The target was a small auxin up-regulated protein from the flowering plants (Mesangiospermae), or possibly one domain of it. The site considered here combined a helix near the C terminus, a neighbouring strand surface and loop residues from both ends of the chain.

Target sequence: MPVPDVQKGYLAVYVGKETDMKRFVIPVSYLNQSIFQELLRQAEEEYGFDHPMGGLSIPCSKDSFINLIARLNSL

The binder was an antibody Fv, with its heavy chain (HC) and light chain (LC) each numbered sequentially. Residues without a chain label belong to the target.

Starting design: VH: EVQLVQSGAEVKKPGESLKISCKGSGYSFTSYWIGWVRQMPGEGLEWLGIINPEYSQKKYSPSFQGQVTISVDKSINTAYLHWSSLKASDTAMYFCARVLFDFGDDGYLVRTLDPWGQGTLVTVSS VL: EIQMTQSPSTLSASVGDRVTITCRASQSIVNAVAWYQQKPGKAPKLLIYKGSTLQSGVPSRFSASGSGTEFTLTISGLQPDDFATYYCQQGFSASLAFGQGTKVEIK

The predicted pose of the binder on its target:
């Protein structure tokens, strides 16, 4: 397993379905935003948090994730 | 065709107010951020700030905090830069630009400016 | 705030030359750099984004490379139309920043 190469203050997030995941790197501060927390809550209710690869995995479309991140960009 | 069209050149005196505009067309205006850039005569490009037209969230460069106001009227796809009291040192070319939000190969956020408005020359002299 | 330091300030070259412009970031910006060309009295024009991706309609004599803190723009086979000022820009943070610019003069 490669060592995470993520700058201080950022975290890796994996978005998509089990075999088609895309890696995104976002500011850790985004975790404090209510819209992001709601996304995580919905993902947990539908799929659970049991992910064998580790890290934060979100089973939503890439376009939905990108649109959400665009809303958080200024924060 | 994606365009940003800015209001015309302005000649003003110190102490006067001014609001210049940047109207977007050919794309979903509220889906992209608008940035403002200053260029003083014979000098380089300086970032002033950006605004999210959907929610009016904005962030100023620390150097310009409190000196100008960035705003938007999304009902007419228009962003504004506003001075309540102009100074001679405000003499410059002012550009608006659409901020494209994307992700690089490593998944990090990338912000690019495309297209740019044609610029608005503001001249402030006694 | 991330600072971008660009060099040289001015560059004189002949048609056909290969020219290189360098930009350094005060911290790693991965590949979140864009390059712009500006002619007098005109708005800047996007040349390259995301480090090395060429914008549509930009001639292939323009190229860029770099990652982390050091970035270069190269013009291979300089043409008369390439007389302009060039700027790098970091897009890693919401507080965008530009290099100071490089004026390319054609002899």
């Amino acid at each position: 397993m490669p060592v995470p190469d993520v700058q201080k203050g950022y975290l890796a997030v994996y978005v998509g379905k089990e075999t088609d995941m895309k890696r995104f790197v976002i500011p850790v501060s985004y975790l404090n935003q209510s819209i992001f927390q709601e996304l995580l809550r919905q993902a947990e209710e539908e799929y659970g948090f049991d992910h064998p690869m580790g890290g934060l995995s979100i089973p939503c479309s890439k376009d939905s994730f990108i649109n959400l991140i665009a809303r958080l960009n200024s924060l | 065709e994606v365009q940003l069209v800015q209001s015309g050149a302005e000649v003003k005196k110190p102490g006067e107010s001014l609001k210049i505009s940047c109207k977007g067309s050919g794309y979903s205006f509220t889906s992209y951020w608008i940035g403002w850039v200053r260029q003083m005569p014979g000098e380089g490009l300086e970032w002033l700030g950006i605004i999210n037209p959907e929610y009016s969230q904005k962030k100023y460069s620390p150097s310009f905090q409190g000196q100008v106001t960035i705003s938007v009227d999304k009902s007419i796809n228009t962003a504004y830069l506003h001075w309540s009291s102009l100074k001679a040192s405000d003499t410059a070319m002012y550009f608006c630009a659409r901020v494209l939000f994307d992700f690089g190969d490593d998944g990090y956020l990338v912000r690019t400016l495309d297209p740019w408005g044609q610029g608005t020359l503001v001249t402030v002299s006694s | 705030e991330i600072q971008m330091t660009q060099s040289p300030s001015t560059l004189s070259a002949s048609v056909g030359d290969r020219v290189t412009i360098t930009c350094r970031a005060s911290q790693s910006i991965v590949n979140a750099v864009a390059w712009y060309q500006q002619k007098p009295g005109k708005a800047p024009k996007l040349l390259i984004y995301k480090g090395s991706t060429l914008q549509s309609g930009v001639p292939s004599r323009f190229s860029a490379s770099g990652s982390g803190t050091e970035f270069t723009l190269t013009i291979s086979g300089l043409q008369p139309d390439d007389f302009a000022t060039y700027y790098c820009q970091q897009g890693f943070s919401a507080s965008l920043a530009f290099g100071q610019g490089t004026k390319v003069e054609i002899k």

Nothing was tested experimentally, so all structures and effects on binding are model predictions. The starting design could not be placed reliably on the target, and served as the first parent.

HC Y55L with HC R111K scored far above the starting design and became the parent. A defined complex emerged, in which HC Leu55 of CDR-H2 packed against Arg71 and HC Lys111 of CDR-H3 hydrogen-bonded to Asn73. Leucine can lie along the aliphatic stem of an arginine, and lysine offers a flexible donor to an amide, but their contributions were not separated.

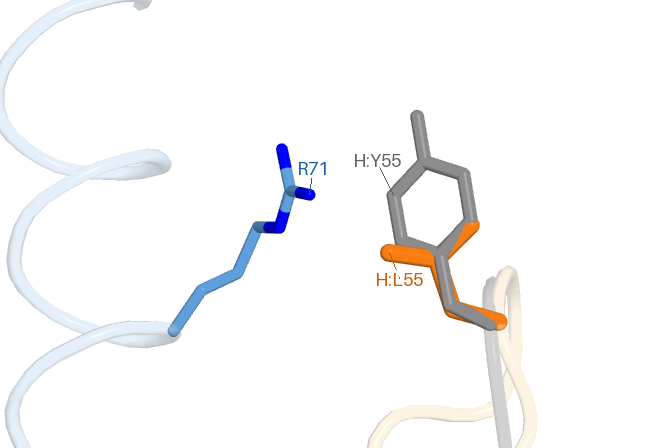
HC Y55L beside Arg71, with the old binder superposed on the new pose, the old side chain gray, the new one orange and target residues blue. Here and below, any dashes link polar atoms that lie close in one sampled model; some don't hold up in repeat predictions, and the text doesn't count them.

The combination of HC K59S, F103I and G107I was strongly disfavored by the calculation, and no reliable pose remained. In the parent, HC Lys59 had packed on Ser74 and hydrogen-bonded to the Leu75 backbone, HC Phe103 had rested on Phe24, Ile66 and Ile69, and HC Gly107 had made a main-chain hydrogen bond with Val25. Shortened reach, a lost ring or crowding beside the strand could each have been responsible.

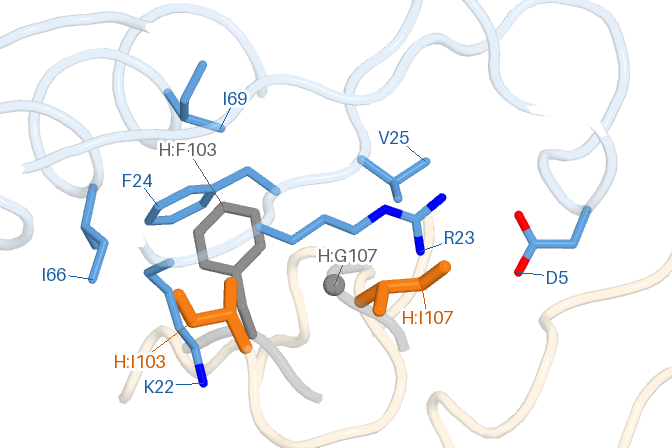
HC F103I and G107I with Phe24, Val25, Ile66 and Ile69.

A variant carrying HC Q57T, F101Y and F103V also scored far below the parent and lacked a dependable pose. HC Gln57 had hydrogen-bonded to the backbone of Arg71 and Ser74, and HC Phe101 had lain against Ala70. Threonine may have been too short to reach that backbone, and valine too small to cover the hydrophobic patch beneath HC Phe103.

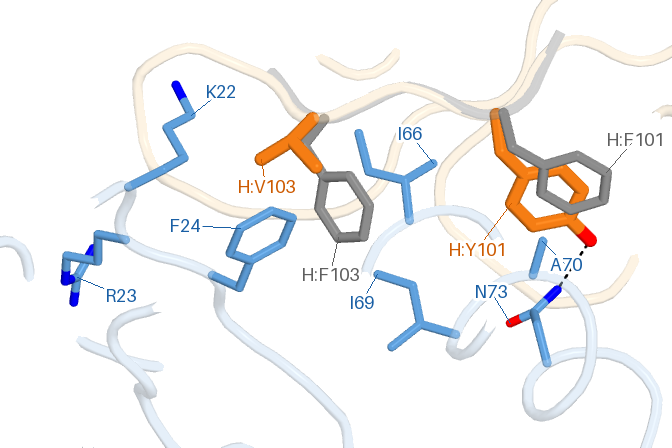
HC F103V and F101Y with Phe24, Ile66, Ile69 and Ala70.

HC N52D, K58T and L109F were together predicted to be tolerated, without net gain, so the parent was retained. HC positions 52 and 58 only grazed Arg71 and Ser74, respectively, before and after. HC Phe109 added Ala70 to the leucine's contacts with Ile69 and Asn73, but the loss of the backbone bonds from HC Gln57 to Ser74 and HC Lys59 to Leu75 may have offset this.

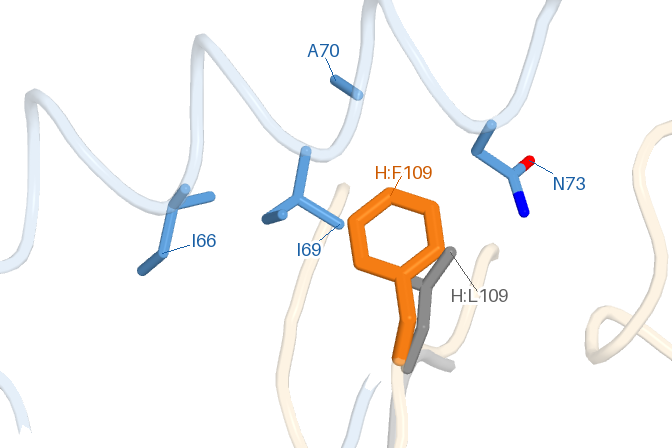
HC L109F with Ile69, Ala70 and Asn73.

Pairing HC F101D with LC N31S was predicted to destabilize the complex severely. HC Asp101 still packed on Ala70, and LC position 31 in CDR-L1 made no persistent contact with either side chain. Although LC Val30 gained packing on Gln7, HC Leu55 left Arg71 and HC Gln57 lost its backbone bonds, suggesting that CDR-H2 had loosened from the helix.

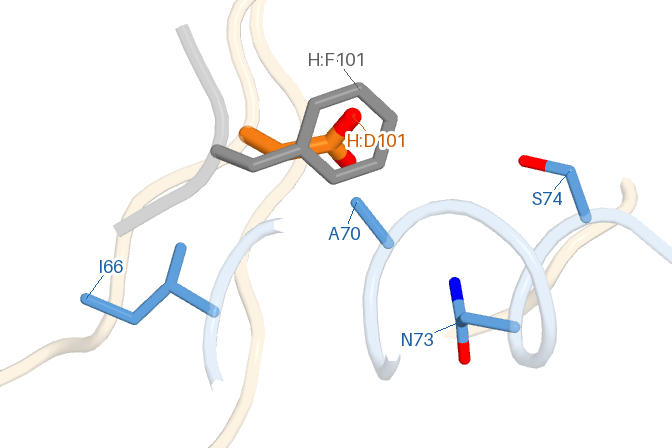
HC F101D with Ile66, Ala70, Asn73 and Ser74.

The same mutations, HC F101D and LC N31S, combined with HC L109F and K111Q, outperformed the parent in silico, and all four were carried forward. HC Asp101 stayed on Ala70, which HC Phe109 now covered along with Ile69 and Asn73. HC Gln111 only brushed Asn73, giving up the lysine's hydrogen bond, while LC Ala94 came to pack there. Bonds from HC Gln57 to Ser74 and from the HC Asp106 backbone to Arg23 were lost. Comparison with the preceding variant traced the reversal to L109F, K111Q or both, with the larger ring perhaps compensating for the one removed at HC position 101.

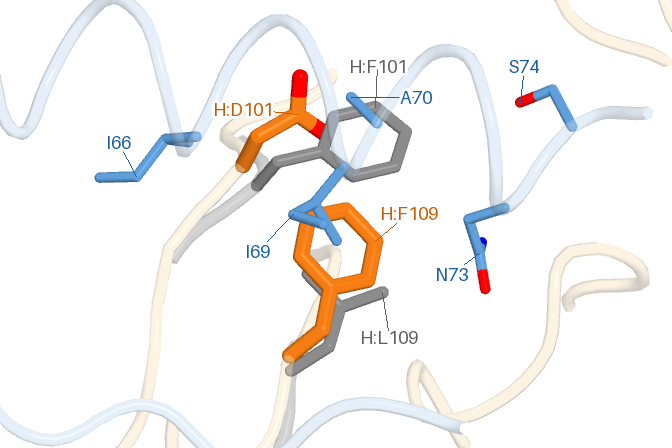
HC L109F and F101D with Ile69, Ala70 and Asn73.

HC L113F with LC V33L and S95L was predicted to be advantageous and gave the next parent. These positions, in CDR-H3, CDR-L1 and CDR-L3, had no lasting target contact before or after, so the interface did not explain the gain. The larger hydrophobic side chains may have supported the loops from within the Fv.

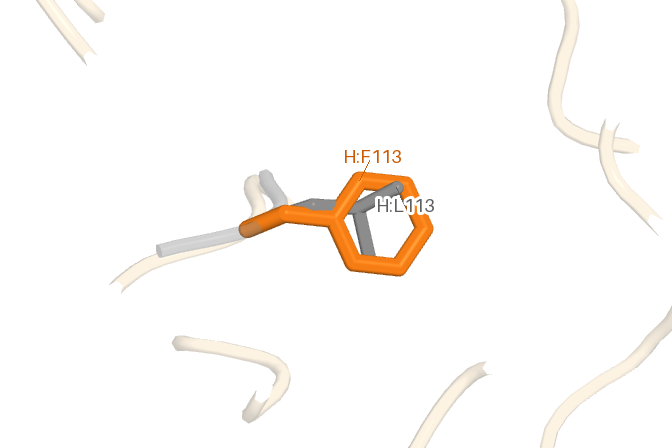
HC L113F, with no target residue near enough to be drawn.

Introducing HC L55F, F103L, Y108W and F109M was predicted to be highly damaging, and the pose became uncertain. HC Tyr108 had packed on Gln7, Tyr10 and Val25 and hydrogen-bonded to the Gln7 backbone, while the other positions had covered Arg71 and the hydrophobic surface around Ile69. Every replacement retained hydrophobic character, suggesting that shape mattered as well.

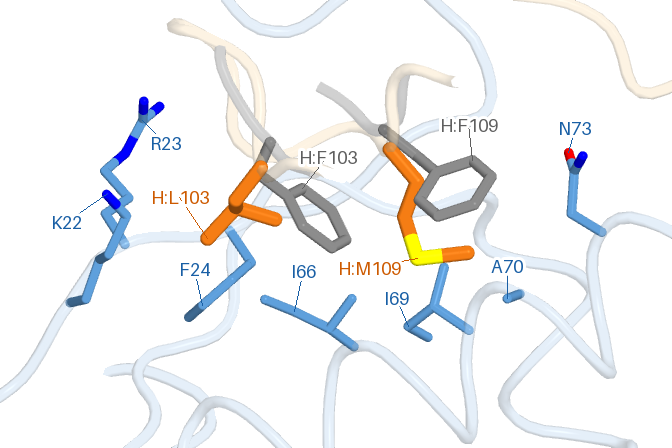
HC F109M and F103L with Phe24, Ile66, Ile69 and Ala70, the variant superposed on the parent's pose.

HC K59Q, D102R, F103Y and D106A together underperformed badly in silico, leaving no credible placement. HC Asp102 had made no stable contact, and HC Asp106 had only skimmed Arg23 and Val25. A hydroxyl at HC position 103 may have suited its nonpolar surroundings poorly, although the altered loop charge and the loss of HC Lys59 at the target's C terminus were also plausible causes.

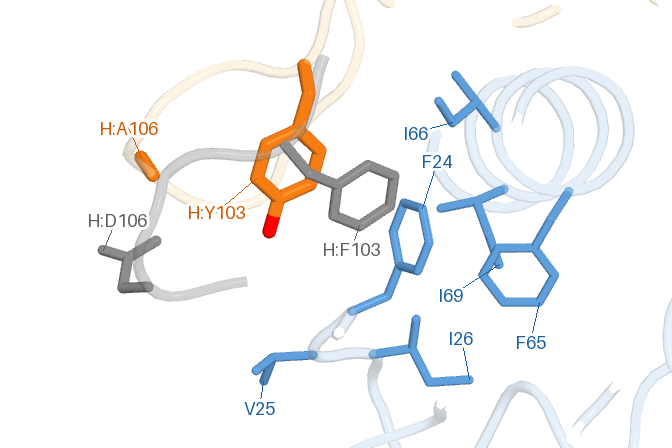
HC F103Y and D106A with Phe24, Val25, Ile66 and Ile69.

The calculation disfavored HC L55Y, D101H and F109Y. Each new side chain packed on the same residues as its predecessor: Arg71, Ala70, and the Ile69, Ala70 and Asn73 surface, respectively. The contacts therefore left the decline unexplained, though they showed that tyrosine at HC position 55 did not itself prevent a defined pose.

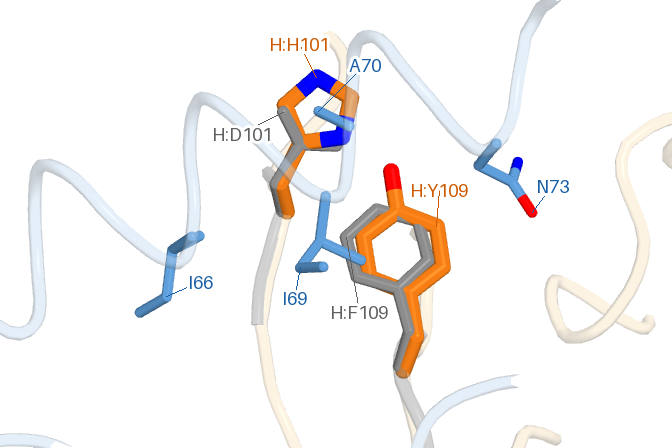
HC F109Y and D101H with Ile69, Ala70 and Asn73.

With HC D101I and D102T, the design scored far below the parent and could no longer be positioned with confidence. Only HC Asp101 had touched the target consistently, at Ala70. Adjacent β-branched residues restrict the backbone, and together with the removal of negative charge may have reshaped CDR-H3.

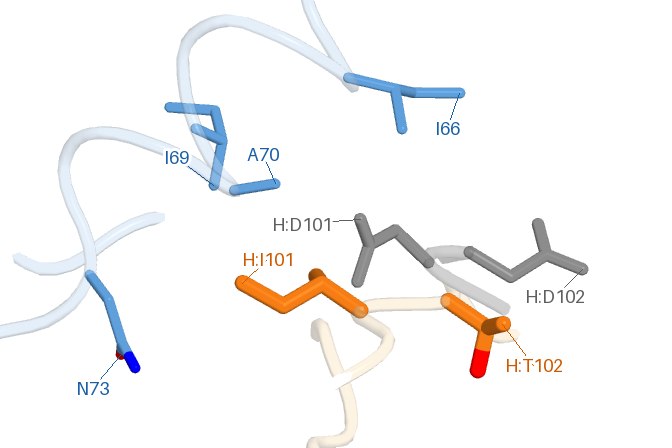
HC D101I and D102T with Ile66, Ile69, Ala70 and Asn73.

HC Q57Y, Y108G and F109H with LC S28Q were predicted to destabilize the complex greatly, and no clear pose was found. Glycine removed the ring that had spanned Gln7, Tyr10 and Val25, and histidine placed a more polar group at the position facing Ile69. The side chains bonding to the Arg71 backbone (HC Gln57) and to Gln7 (LC Ser28) were replaced too, so no single cause could be assigned.

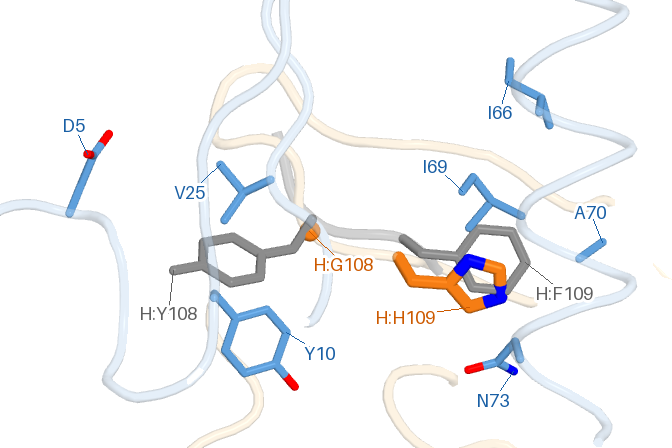
HC F109H and Y108G with Tyr10, Val25, Ile69 and Ala70, the variant superposed on the parent's pose.

The pair HC K59N and LC S28D was heavily disfavored and likewise yielded no trustworthy pose. The parent residues had hydrogen-bonded to Leu75 and Gln7, at opposite ends of the target chain. Asparagine lacks the length and charge with which lysine can reach a C-terminal residue, and aspartate cannot normally donate a hydrogen bond as serine does.

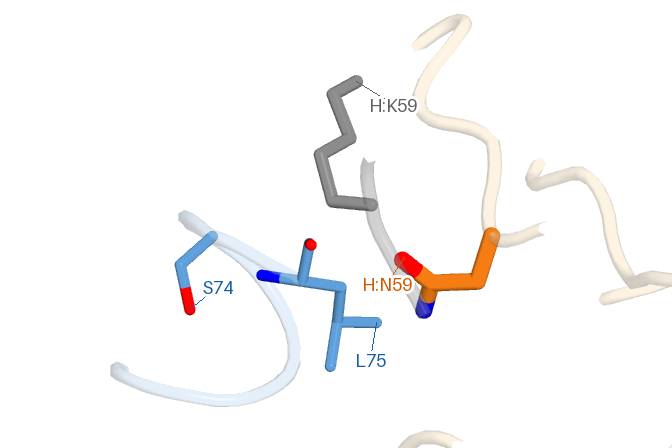
HC K59N with Ser74 and Leu75.

HC S31K, Y108F and F109Y scored below the parent. HC Lys31 in CDR-H1 lost the serine's glancing contact with Asn67, and both altered rings kept their packing partners. Without a hydroxyl, however, HC Phe108 made no bond to the Gln7 backbone, and the LC Ser28 bond to Gln7 also disappeared. A weaker hold on this loop may have contributed.

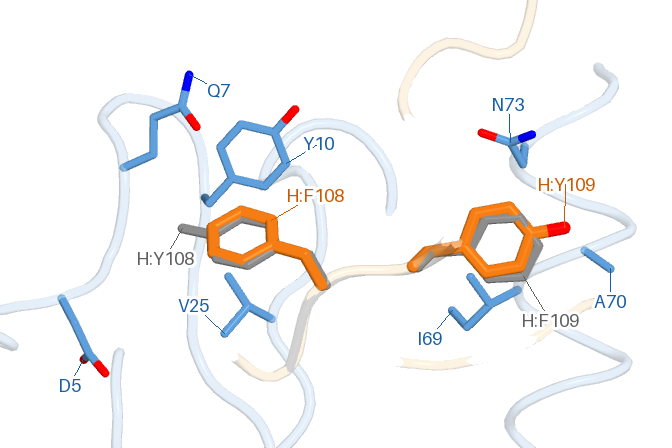
HC Y108F and F109Y with Gln7, Tyr10, Val25 and Ile69.

Combining HC I50S with LC S28G was predicted to be very damaging. The light touch of HC Ile50 on Ser74 and the LC Ser28 bond to Gln7 both vanished. HC Gln57 gained a bond to Ser74, but HC Trp33 no longer packed on Arg71 and HC Lys59 released the Leu75 backbone. The isoleucine may have buttressed these neighbours despite contacting little itself.

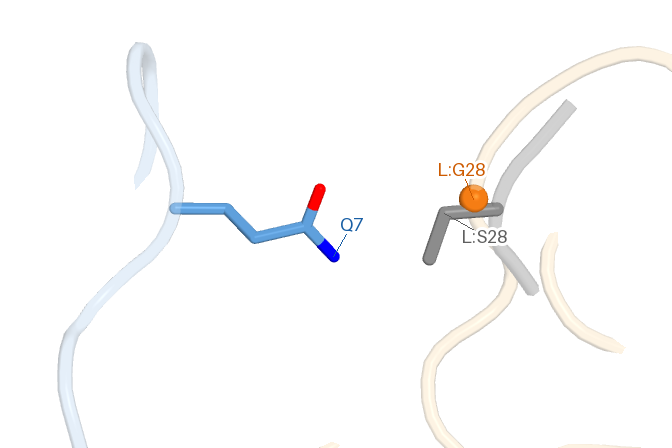
LC S28G beside Gln7.

HC K59A with G107Y underperformed by a wide margin in silico, with no settled pose. Alanine could not reproduce the lysine's reach to Ser74 and Leu75. Tyrosine retains the backbone groups that had paired with Val25, but its bulk may have obstructed the close approach that glycine allowed.

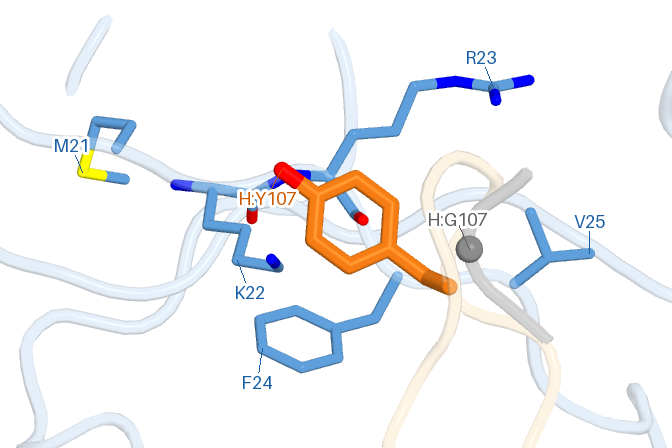
HC G107Y with Arg23, Phe24 and Val25, the variant superposed on the parent's pose.

The variant with HC Y32H, D101Y, F109L and V110T was disfavored by the calculation. HC positions 32 and 110 remained without steady contacts. HC Tyr101 kept Ala70 and added a hydrogen bond to Ser74, whereas HC Leu109 retained only Asn73. The lost cover over Ile69 and Ala70 may have outweighed the new bond.

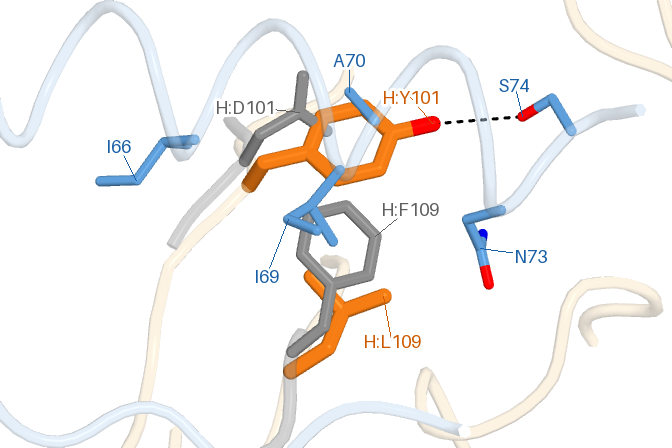
HC F109L and D101Y with Ile69, Ala70, Asn73 and Ser74.

HC N52R with Y108R scored far below the parent, and its placement was unreliable. HC Asn52 had lain at the edge of Arg71, where another positive charge could be repelled. At HC position 108, a flexible, charged arginine was probably a poor substitute for the ring against Tyr10 and Val25.

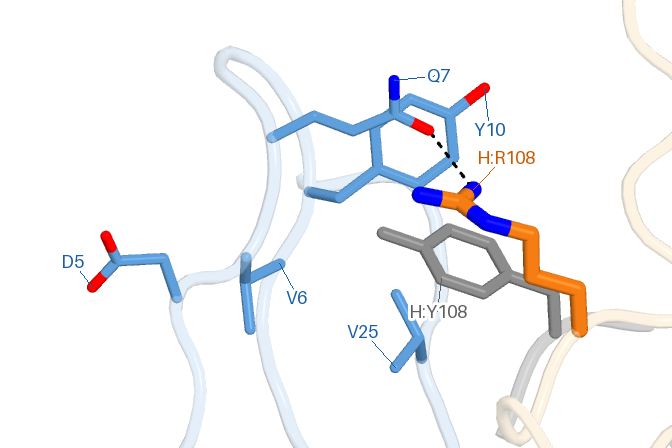
HC Y108R with Gln7, Tyr10 and Val25.

The best design overall was therefore the parent obtained with HC L113F, LC V33L and LC S95L, which also carried HC Y55L, F101D, L109F and R111Q and LC N31S relative to the start. It scored far above the starting design, although its interface was predicted with only moderate confidence.

Final design: VH: EVQLVQSGAEVKKPGESLKISCKGSGYSFTSYWIGWVRQMPGEGLEWLGIINPELSQKKYSPSFQGQVTISVDKSINTAYLHWSSLKASDTAMYFCARVLDDFGDDGYFVQTFDPWGQGTLVTVSS VL: EIQMTQSPSTLSASVGDRVTITCRASQSIVSALAWYQQKPGKAPKLLIYKGSTLQSGVPSRFSASGSGTEFTLTISGLQPDDFATYYCQQGFSALLAFGQGTKVEIK

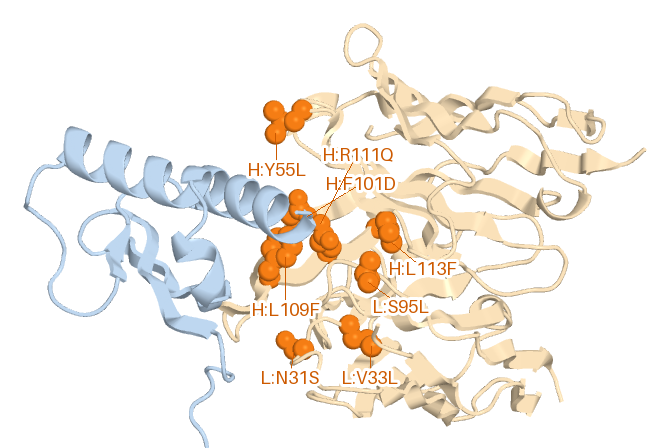
The whole final complex, with the target pale blue, the binder pale orange and side chains differing from the start shown as orange spheres.

Taken together, the predictions favored a CDR-H3 that bridged helix and strand: HC Phe103 on Phe24, Ile66 and Ile69, HC Phe109 on Ile69, Ala70 and Asn73, HC Gly107 against the Val25 backbone, and HC Tyr108 providing both a ring for Tyr10 and Val25 and a hydroxyl for Gln7. At the helix end they favored hydrophobic packing from HC Trp33 and Leu55 around Arg71, with the long polar side chains of HC Gln57 and Lys59 reaching backbone groups. LC Ser28 on Gln7, LC Phe92 on Tyr10 and LC Ala94 on Asn73 completed the site, and larger hydrophobic residues were favored as a group at HC position 113 and LC positions 33 and 95.

The calculations argued against replacing HC Lys59, Phe103 or Gly107, removing the ring at HC position 108, or losing the support of HC Ile50 and the LC Ser28 hydroxyl. HC Asp101 was favored only in the company of HC Phe109 and Gln111. Because every variant combined mutations, these preferences remained inferences about individual positions.